The starting design was a 114-residue nanobody modelled against a largely helical patch of the bacterial GemA protein. The target sequence may represent just one domain of that protein.

Target sequence: MATPAQIKKIHALKGAMGMEETEYRKLLADPPFKVKSSTKLSTPKADELIKDLEEKAVAMGVWEKRKPARRAKTATKLADDEQSKLIRYLWFQLHETGKVKNPAESALLAYVKRMSGVARLEWLEVKKASKVIEAMKKWLGR

Starting nanobody: DVQLQESGGGLVQAGGSLRLSCAASGSDSIILEFGWWRQAPGKEREFVARIIAGEVIQLADSVKGRFTISIDSAENTLALQMNRLKPEDTAVYYCFAVIDRKYWGQGTQVTVSS

Structure prediction before any mutation:
């Protein structure tokens, strides 16, 4: 039987597409579904309906497909402790070599915000953290 | 446990060359600083050379132009090429790394005779 989450998603898609009730009922009644209500769909058939509705909604421009978990994690993956540690170490070295006057964490975070738009190191995406690291290495090497 | 193993020390005549190596093992963490310090008899340890973040090279003024530092990240090995050696370069050379804290090797003796 369709799960509550599947039923909720089917209705969200129906609403986003502006699908009329009579059109929706016809869709459910016709092959391959042949049901009177989305609550009567098997779990596999509910997934099939969701896939079909999502593809149509995306084509209509009213829906964005959720990215695969792997790609979404890559796009939003945050800097790990190693990148954060390296950034703090490079800041310490910039101060020790006289290139930075204020060694305080607040000054580092201000620099990072200017470079990346993010106020906290732990919220810095891997790609942006890498860019900050490269800029700091270049600065230290002058 | 992080371990640093030096090799390549020895006796050499003034004007000669030696190549020191340091192999780091026991950690998958990033090496923030990898380098060499030395200590001559009766003196304090003195900085020689380091690589910061695998790329930024710093050398002591006394060895610039004579010593070259490099890293082989595939083998996790630090090298110090010492050319035009002088008697004042005689010291125990210590491999040094900063990872989560400071780590030191056991040292390797370099002796430069006149």
């Amino acid at each position: 039987m369709a799960t509550p989450a599947q039923i909720k998603k089917i209705h969200a898609l129906k609403g986003a597409m502006g699908m009329e009730e009579t059109e929706y009922r016809k869709l459910l009644a016709d092959p391959p579904f042949k049901v009177k209500s989305s609550t009567k769909l098997s779990t596999p058939k509910a997934d099939e309906l969701i896939k079909d509705l999502e593809e149509k909604a995306v084509a209509m421009g009213v829906w964005e497909k959720r990215k695969p978990a792997r790609r979404a994690k890559t796009a939003t993956k945050l800097a790990d402790d190693e990148q954060s540690k390296l950034i703090r170490y490079l800041w310490f070295q910039l101060h020790e070599t006289g290139k930075v006057k204020n060694p305080a964490e607040s000054a580092l975070l201000a620099y990072v915000k200017r470079m990346s738009g993010v106020a906290r190191l732990e919220w810095l995406e891997v790609k942006k953290a890498s860019k900050v690291i490269e800029a700091m290495k270049k600065w230290l090497g002058r | 446990d992080v371990q640093l193993q030096e090799s390549g020390g020895g006796l050499v005549q003034a004007g000669g060359s030696l190549r020191l190596s340091c192999a780091a093992s026991g950690s998958d963490s990033i090496i923030l600083e990898f380098g060499w310090w030395r200590q001559a008899p009766g003196k304090e340890r003195e900085f020689v050379a380091r690589i910061i973040a695998g790329e930024v090279i710093q050398l002591a003024d006394s060895v610039k132009g004579r010593f070259t530092i490099s890293i082989d990240s595939a083998e996790n090995t630090l090298a110090l090429q010492m050319n035009r050696l002088k008697p004042e370069d005689t010291a125990v050379y210590y491999c040094f790394a900063v990872i989560d804290r400071k780590y030191w090797g056991q040292g390797t003796q370099v002796t430069v005779s006149s």

All structures and binding effects described here were computed, and none was measured. Residues are numbered sequentially along each chain, not by an antibody scheme.

In the binder's CDR1, I30 lay against target E82 and made a backbone hydrogen bond to it, L32 rested on target K85, L86 and Y89, and E33 both touched and hydrogen-bonded to Y89. In CDR2, R50 hydrogen-bonded to target Q93, and I52 sat among target Y89, Q93 and L140. Binder A53, E55 and V56 gathered around target K137, with E55 forming a salt bridge. From CDR3, V98 also leaned on target Y89.

The first design carried I52->S in CDR2 and was predicted to destabilize the complex greatly. Isoleucine had supplied a branched hydrocarbon surface to target Y89, Q93 and L140. With serine, the binder could not be placed reliably. A small polar side chain probably left that space poorly filled. The starting nanobody remained the working design.

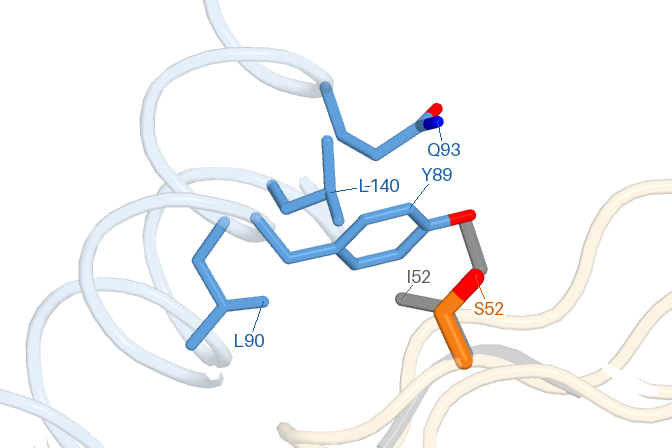
I52->S overlaid on the earlier pose, with the old side chain in gray, the new one in orange and target Y89, L90, Q93 and L140 in blue. These views use one predicted model apiece and draw its polar contacts as dashes; the text follows the consensus of the predictions, so the two can differ.

The replacement R50->F, also in CDR2, was expected to reduce affinity and was dropped. Arginine had hydrogen-bonded to target Q93, whereas the phenylalanine design had no dependable pose. An aromatic ring lacks arginine's donor groups, so losing this polar link was a plausible cause.

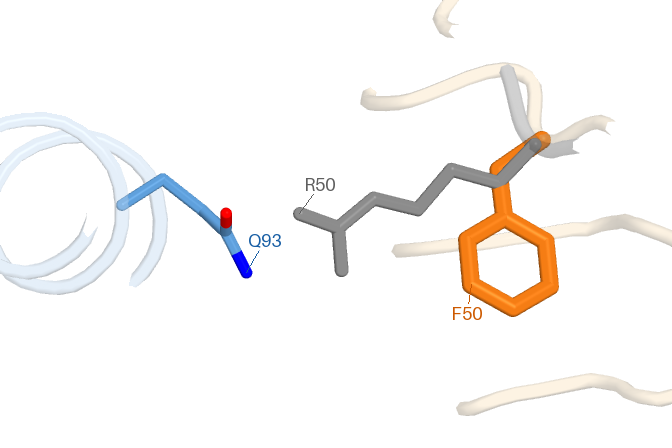
R50->F beside target Q93.

With I52->M, the modelled interaction got much weaker, and the working design stayed as it was. No trustworthy arrangement took the place of isoleucine's contacts with target Y89, Q93 and L140. Methionine is hydrophobic too, but longer, unbranched and more flexible, which suggested that shape mattered here as well as nonpolar character.

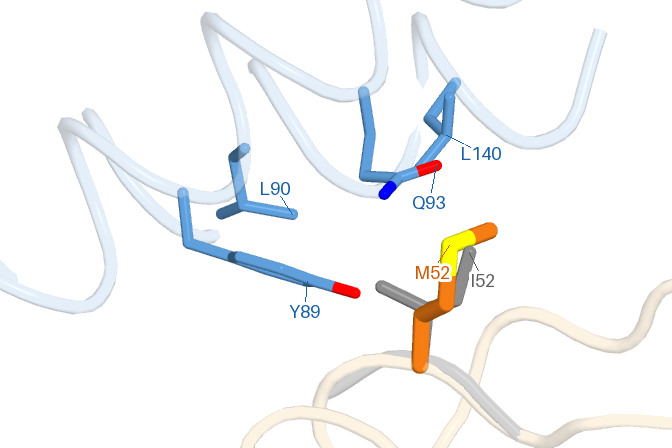
I52->M overlaid on the earlier pose, among target Y89, L90, Q93 and L140.

Next came E55->G in CDR2, a large predicted loss. Glutamate had formed a salt bridge with target K137 while lying near the like charge of target E134. Glycine removed the source of both attraction and repulsion, and the binder's position became uncertain. The missing side chain or a looser loop may have been responsible. The replacement was not kept.

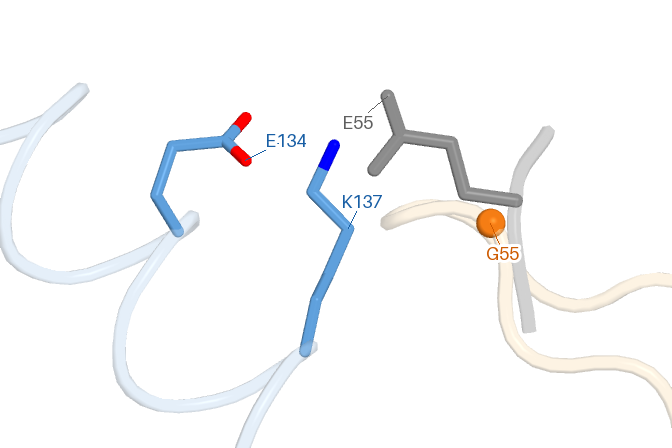
E55->G overlaid on the earlier pose, near target E134 and K137.

The charge reversal E55->R was predicted to be severely damaging and was also set aside. Arginine could in principle pair with target E134, but no convincing pose emerged. Putting a positive charge beside target K137, where glutamate had made a salt bridge, may have outweighed any such benefit.

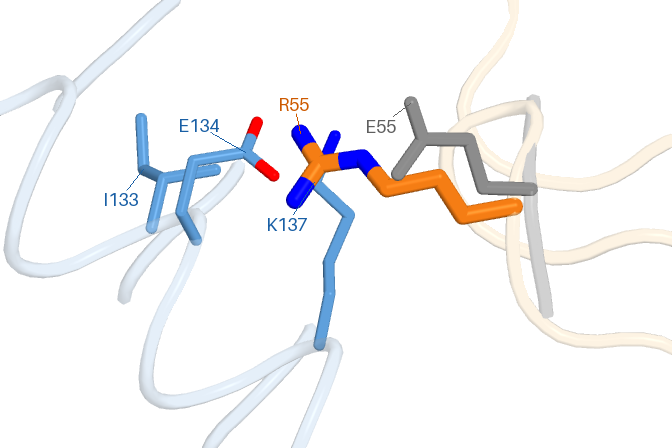
E55->R overlaid on the earlier pose, near target I133, E134 and K137.

The following design combined I30->L/E55->S/K102->R, one replacement in each CDR, and was predicted to stabilize the complex greatly. Binder L30 kept the backbone hydrogen bond to target E82, but its packing moved from E82 to target L86, a more natural partner for a hydrocarbon side chain. Binder S55 only grazed target K137, giving up both the salt bridge and the like-charge encounter with target E134. Neither lysine nor arginine at binder position 102 made lasting contact with the target.

No single replacement could be credited, although the result showed that the salt bridge was dispensable in this combination. All three entered the working design.

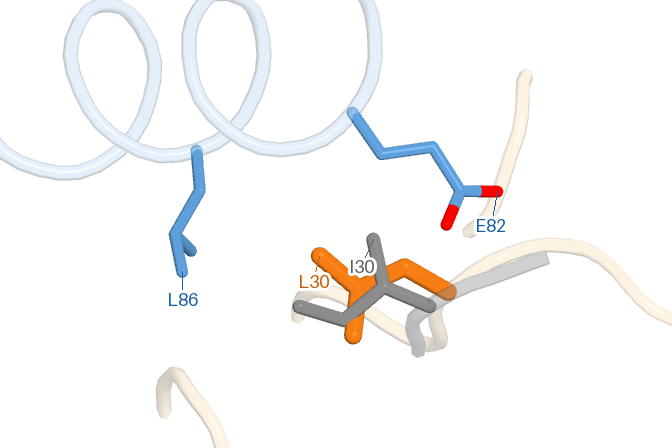
I30->L beside target E82 and L86.

On this new background, I52->L was expected to reduce affinity sharply. Isoleucine's fit against target Y89, Q93 and L140 gave way to an ill-defined complex. Leucine has the same atoms but branches one carbon farther from the backbone. Together with serine and methionine, it pointed to a need for isoleucine's particular shape, and I52 was retained.

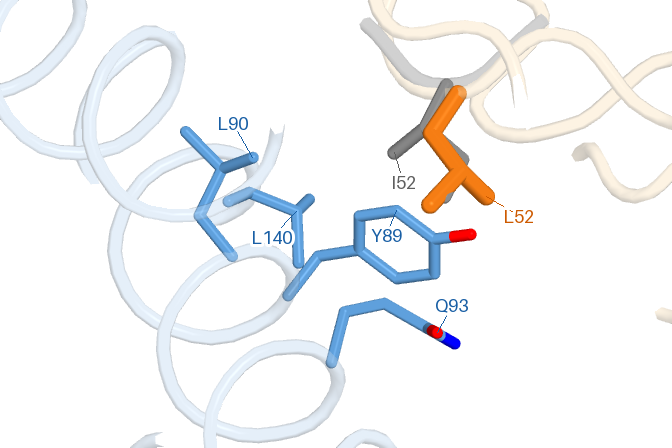
I52->L among target Y89, L90, Q93 and L140.

Shortening an acidic CDR1 side chain through E33->D was predicted to be advantageous. Aspartate lay against target Y89 and hydrogen-bonded to it, just as glutamate had, while the binder shifted on the target. The contacts alone did not explain the gain, though a shorter side chain may hold its carboxylate in place at less cost in flexibility. D33 joined the working design.

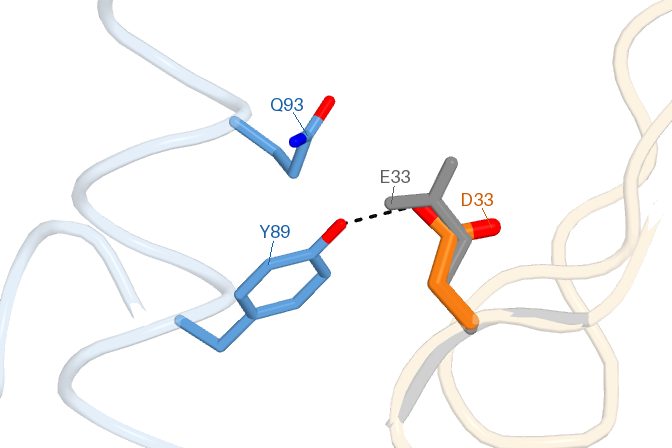
E33->D near target Y89 and Q93, with the old binder overlaid on the new pose.

The combination R50->P/V56->I/D100->N brought a large predicted loss and was discarded. Beforehand, binder R50 had hydrogen-bonded to target Q93, V56 had rested on target K137 and L140, and D100 in CDR3 had touched the similarly charged target E64. The new design gave no reliable contacts to compare. Proline cannot reproduce arginine's hydrogen bond and might have distorted the backbone, but its effect could not be separated from those of the bulkier I56 and neutral N100.

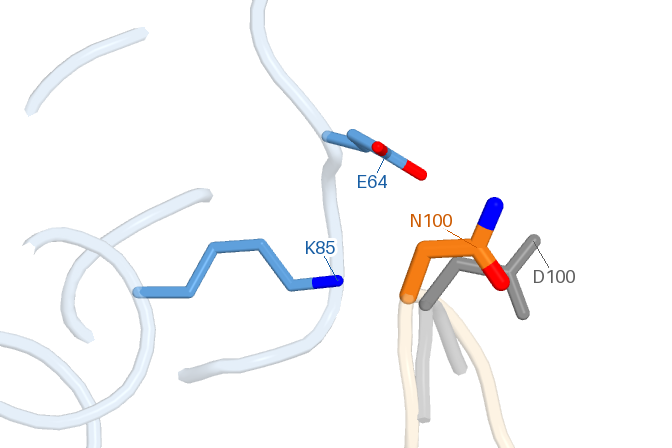
D100->N overlaid on the earlier pose, near target E64 and K85.

In CDR3, R101->H was predicted to be tolerated, with essentially no change. Arginine had only brushed target G61, and histidine made no persistent contact in a shifted pose. The position seemed to contribute little to the interface, and the working design kept R101.

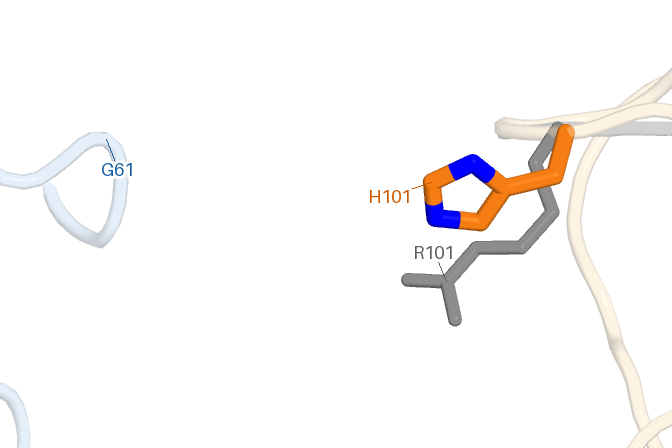
R101->H with target G61.

With V98->M, also in CDR3, the modelled interaction got stronger. Both side chains lay against target Y89, so no new partner accounted for the difference. Methionine's longer reach and polarizable sulfur may have suited the aromatic ring better. M98 was carried forward into the working design.

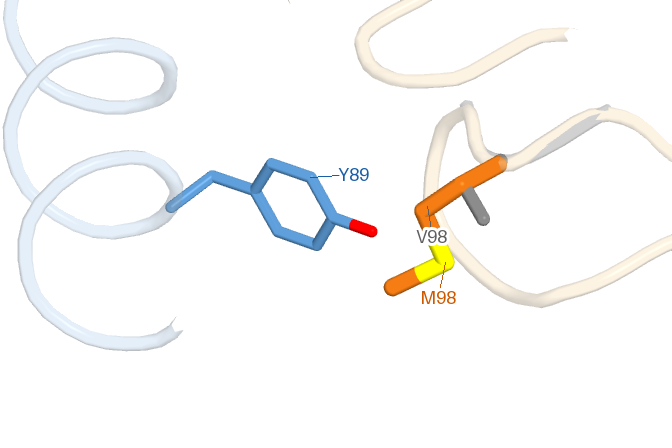
V98->M beside target Y89, with the old binder overlaid on the new pose.

Back in CDR1, L30->S was predicted to destabilize the complex severely. By this stage, binder L30 nestled against target L78 and L86. The serine design had no well-defined placement, probably because a small hydroxyl-bearing side chain could not cover those leucines. L30 stayed.

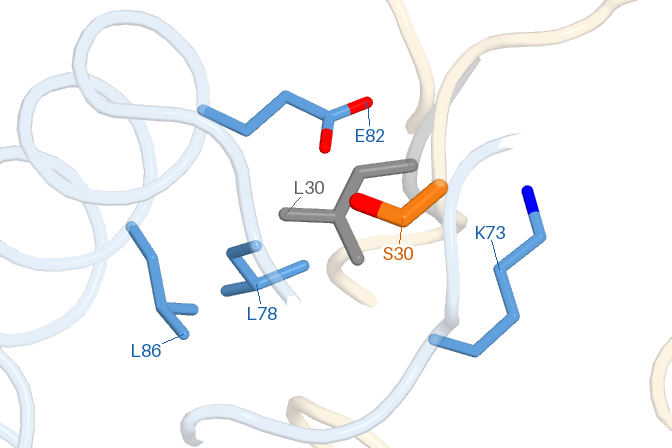
L30->S overlaid on the earlier pose, near target K73, L78, E82 and L86.

A design bearing L30->W/D33->S/V56->I was expected to reduce affinity greatly and was not adopted. It altered the binder's partners for target L78 and L86, for Y89, and for K137 and L140, respectively, and left the new contacts unresolved. Tryptophan may have been too bulky, and serine lacked the carboxylate, but blame could not be assigned. V56->I had again appeared only in company, so its own effect remained unknown.

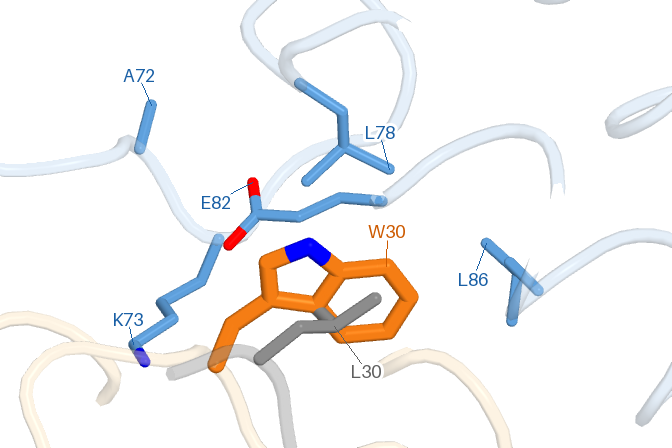
L30->W overlaid on the earlier pose, near target A72, K73, L78, E82 and L86.

The single replacement D33->L was predicted to be highly damaging, so aspartate was kept. Aspartate had packed against target Y89 and hydrogen-bonded to it, while leucine yielded no credible pose. Leucine has a similar branching pattern but no polar side-chain atoms, suggesting that packing alone was insufficient here.

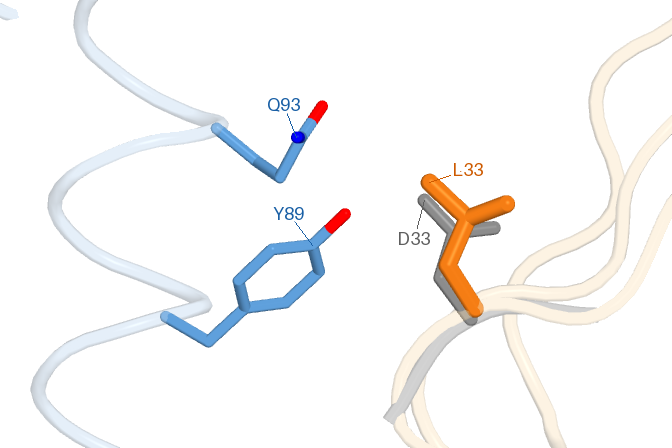
D33->L overlaid on the earlier pose, near target Y89 and Q93.

At the same position, D33->Q made the modelled interaction much weaker and left the working design unchanged. Glutamine can form hydrogen bonds, yet no dependable pose preserved aspartate's link to target Y89. Since the similarly sized glutamate had supported that link earlier, the likeliest reading was that a charged carboxylate made the better acceptor for the tyrosine hydroxyl.

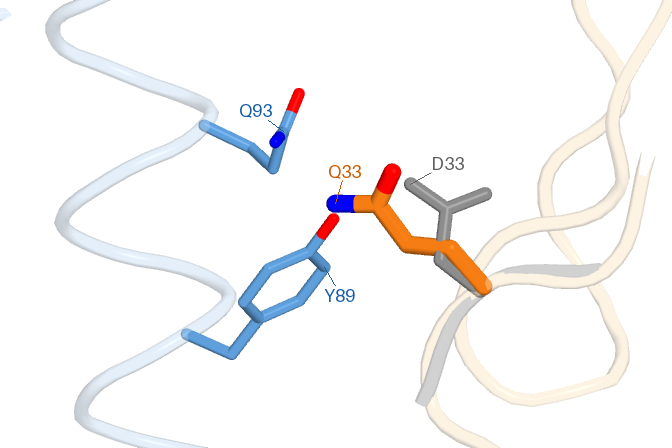
D33->Q overlaid on the earlier pose, near target Y89 and Q93.

The best design overall carried I30->L/E33->D/E55->S/V98->M/K102->R. It represented a large predicted gain over the start, although its interface was modelled with only moderate confidence.

Final nanobody: DVQLQESGGGLVQAGGSLRLSCAASGSDSLILDFGWWRQAPGKEREFVARIIAGSVIQLADSVKGRFTISIDSAENTLALQMNRLKPEDTAVYYCFAMIDRRYWGQGTQVTVSS

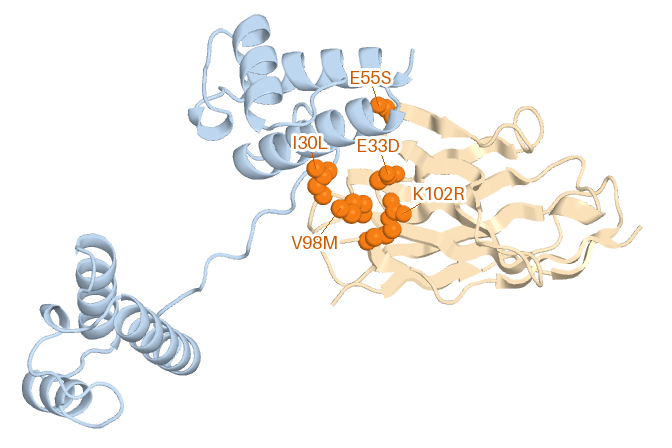
The whole final complex, with the target in pale blue, the binder in pale orange and the side chains that differ from the start as orange spheres.

Taken together, the predictions favored a binder that surrounded target Y89 with nonpolar side chains at L32, I52 and M98 and offered it a carboxylate from position 33, preferably aspartate. They favored a medium-sized aliphatic residue at binder position 30, where leucine met target L78 and L86, and arginine at 50 to hydrogen-bond with target Q93. In the final model, binder A53 and V56 packed around target K137, which also hydrogen-bonded to S55 and through the backbone to A53. Binder L32 and A53 were never varied, so their roles rested on modelled contacts alone.

The predictions disfavored exchanging binder I52 even for leucine or methionine, putting a neutral side chain at 33, shrinking 30 to serine, placing phenylalanine at 50, or using glycine or arginine at 55. What they favored throughout was a close nonpolar fit against the target's helical surface, with the polar links to target Y89 and Q93 left intact.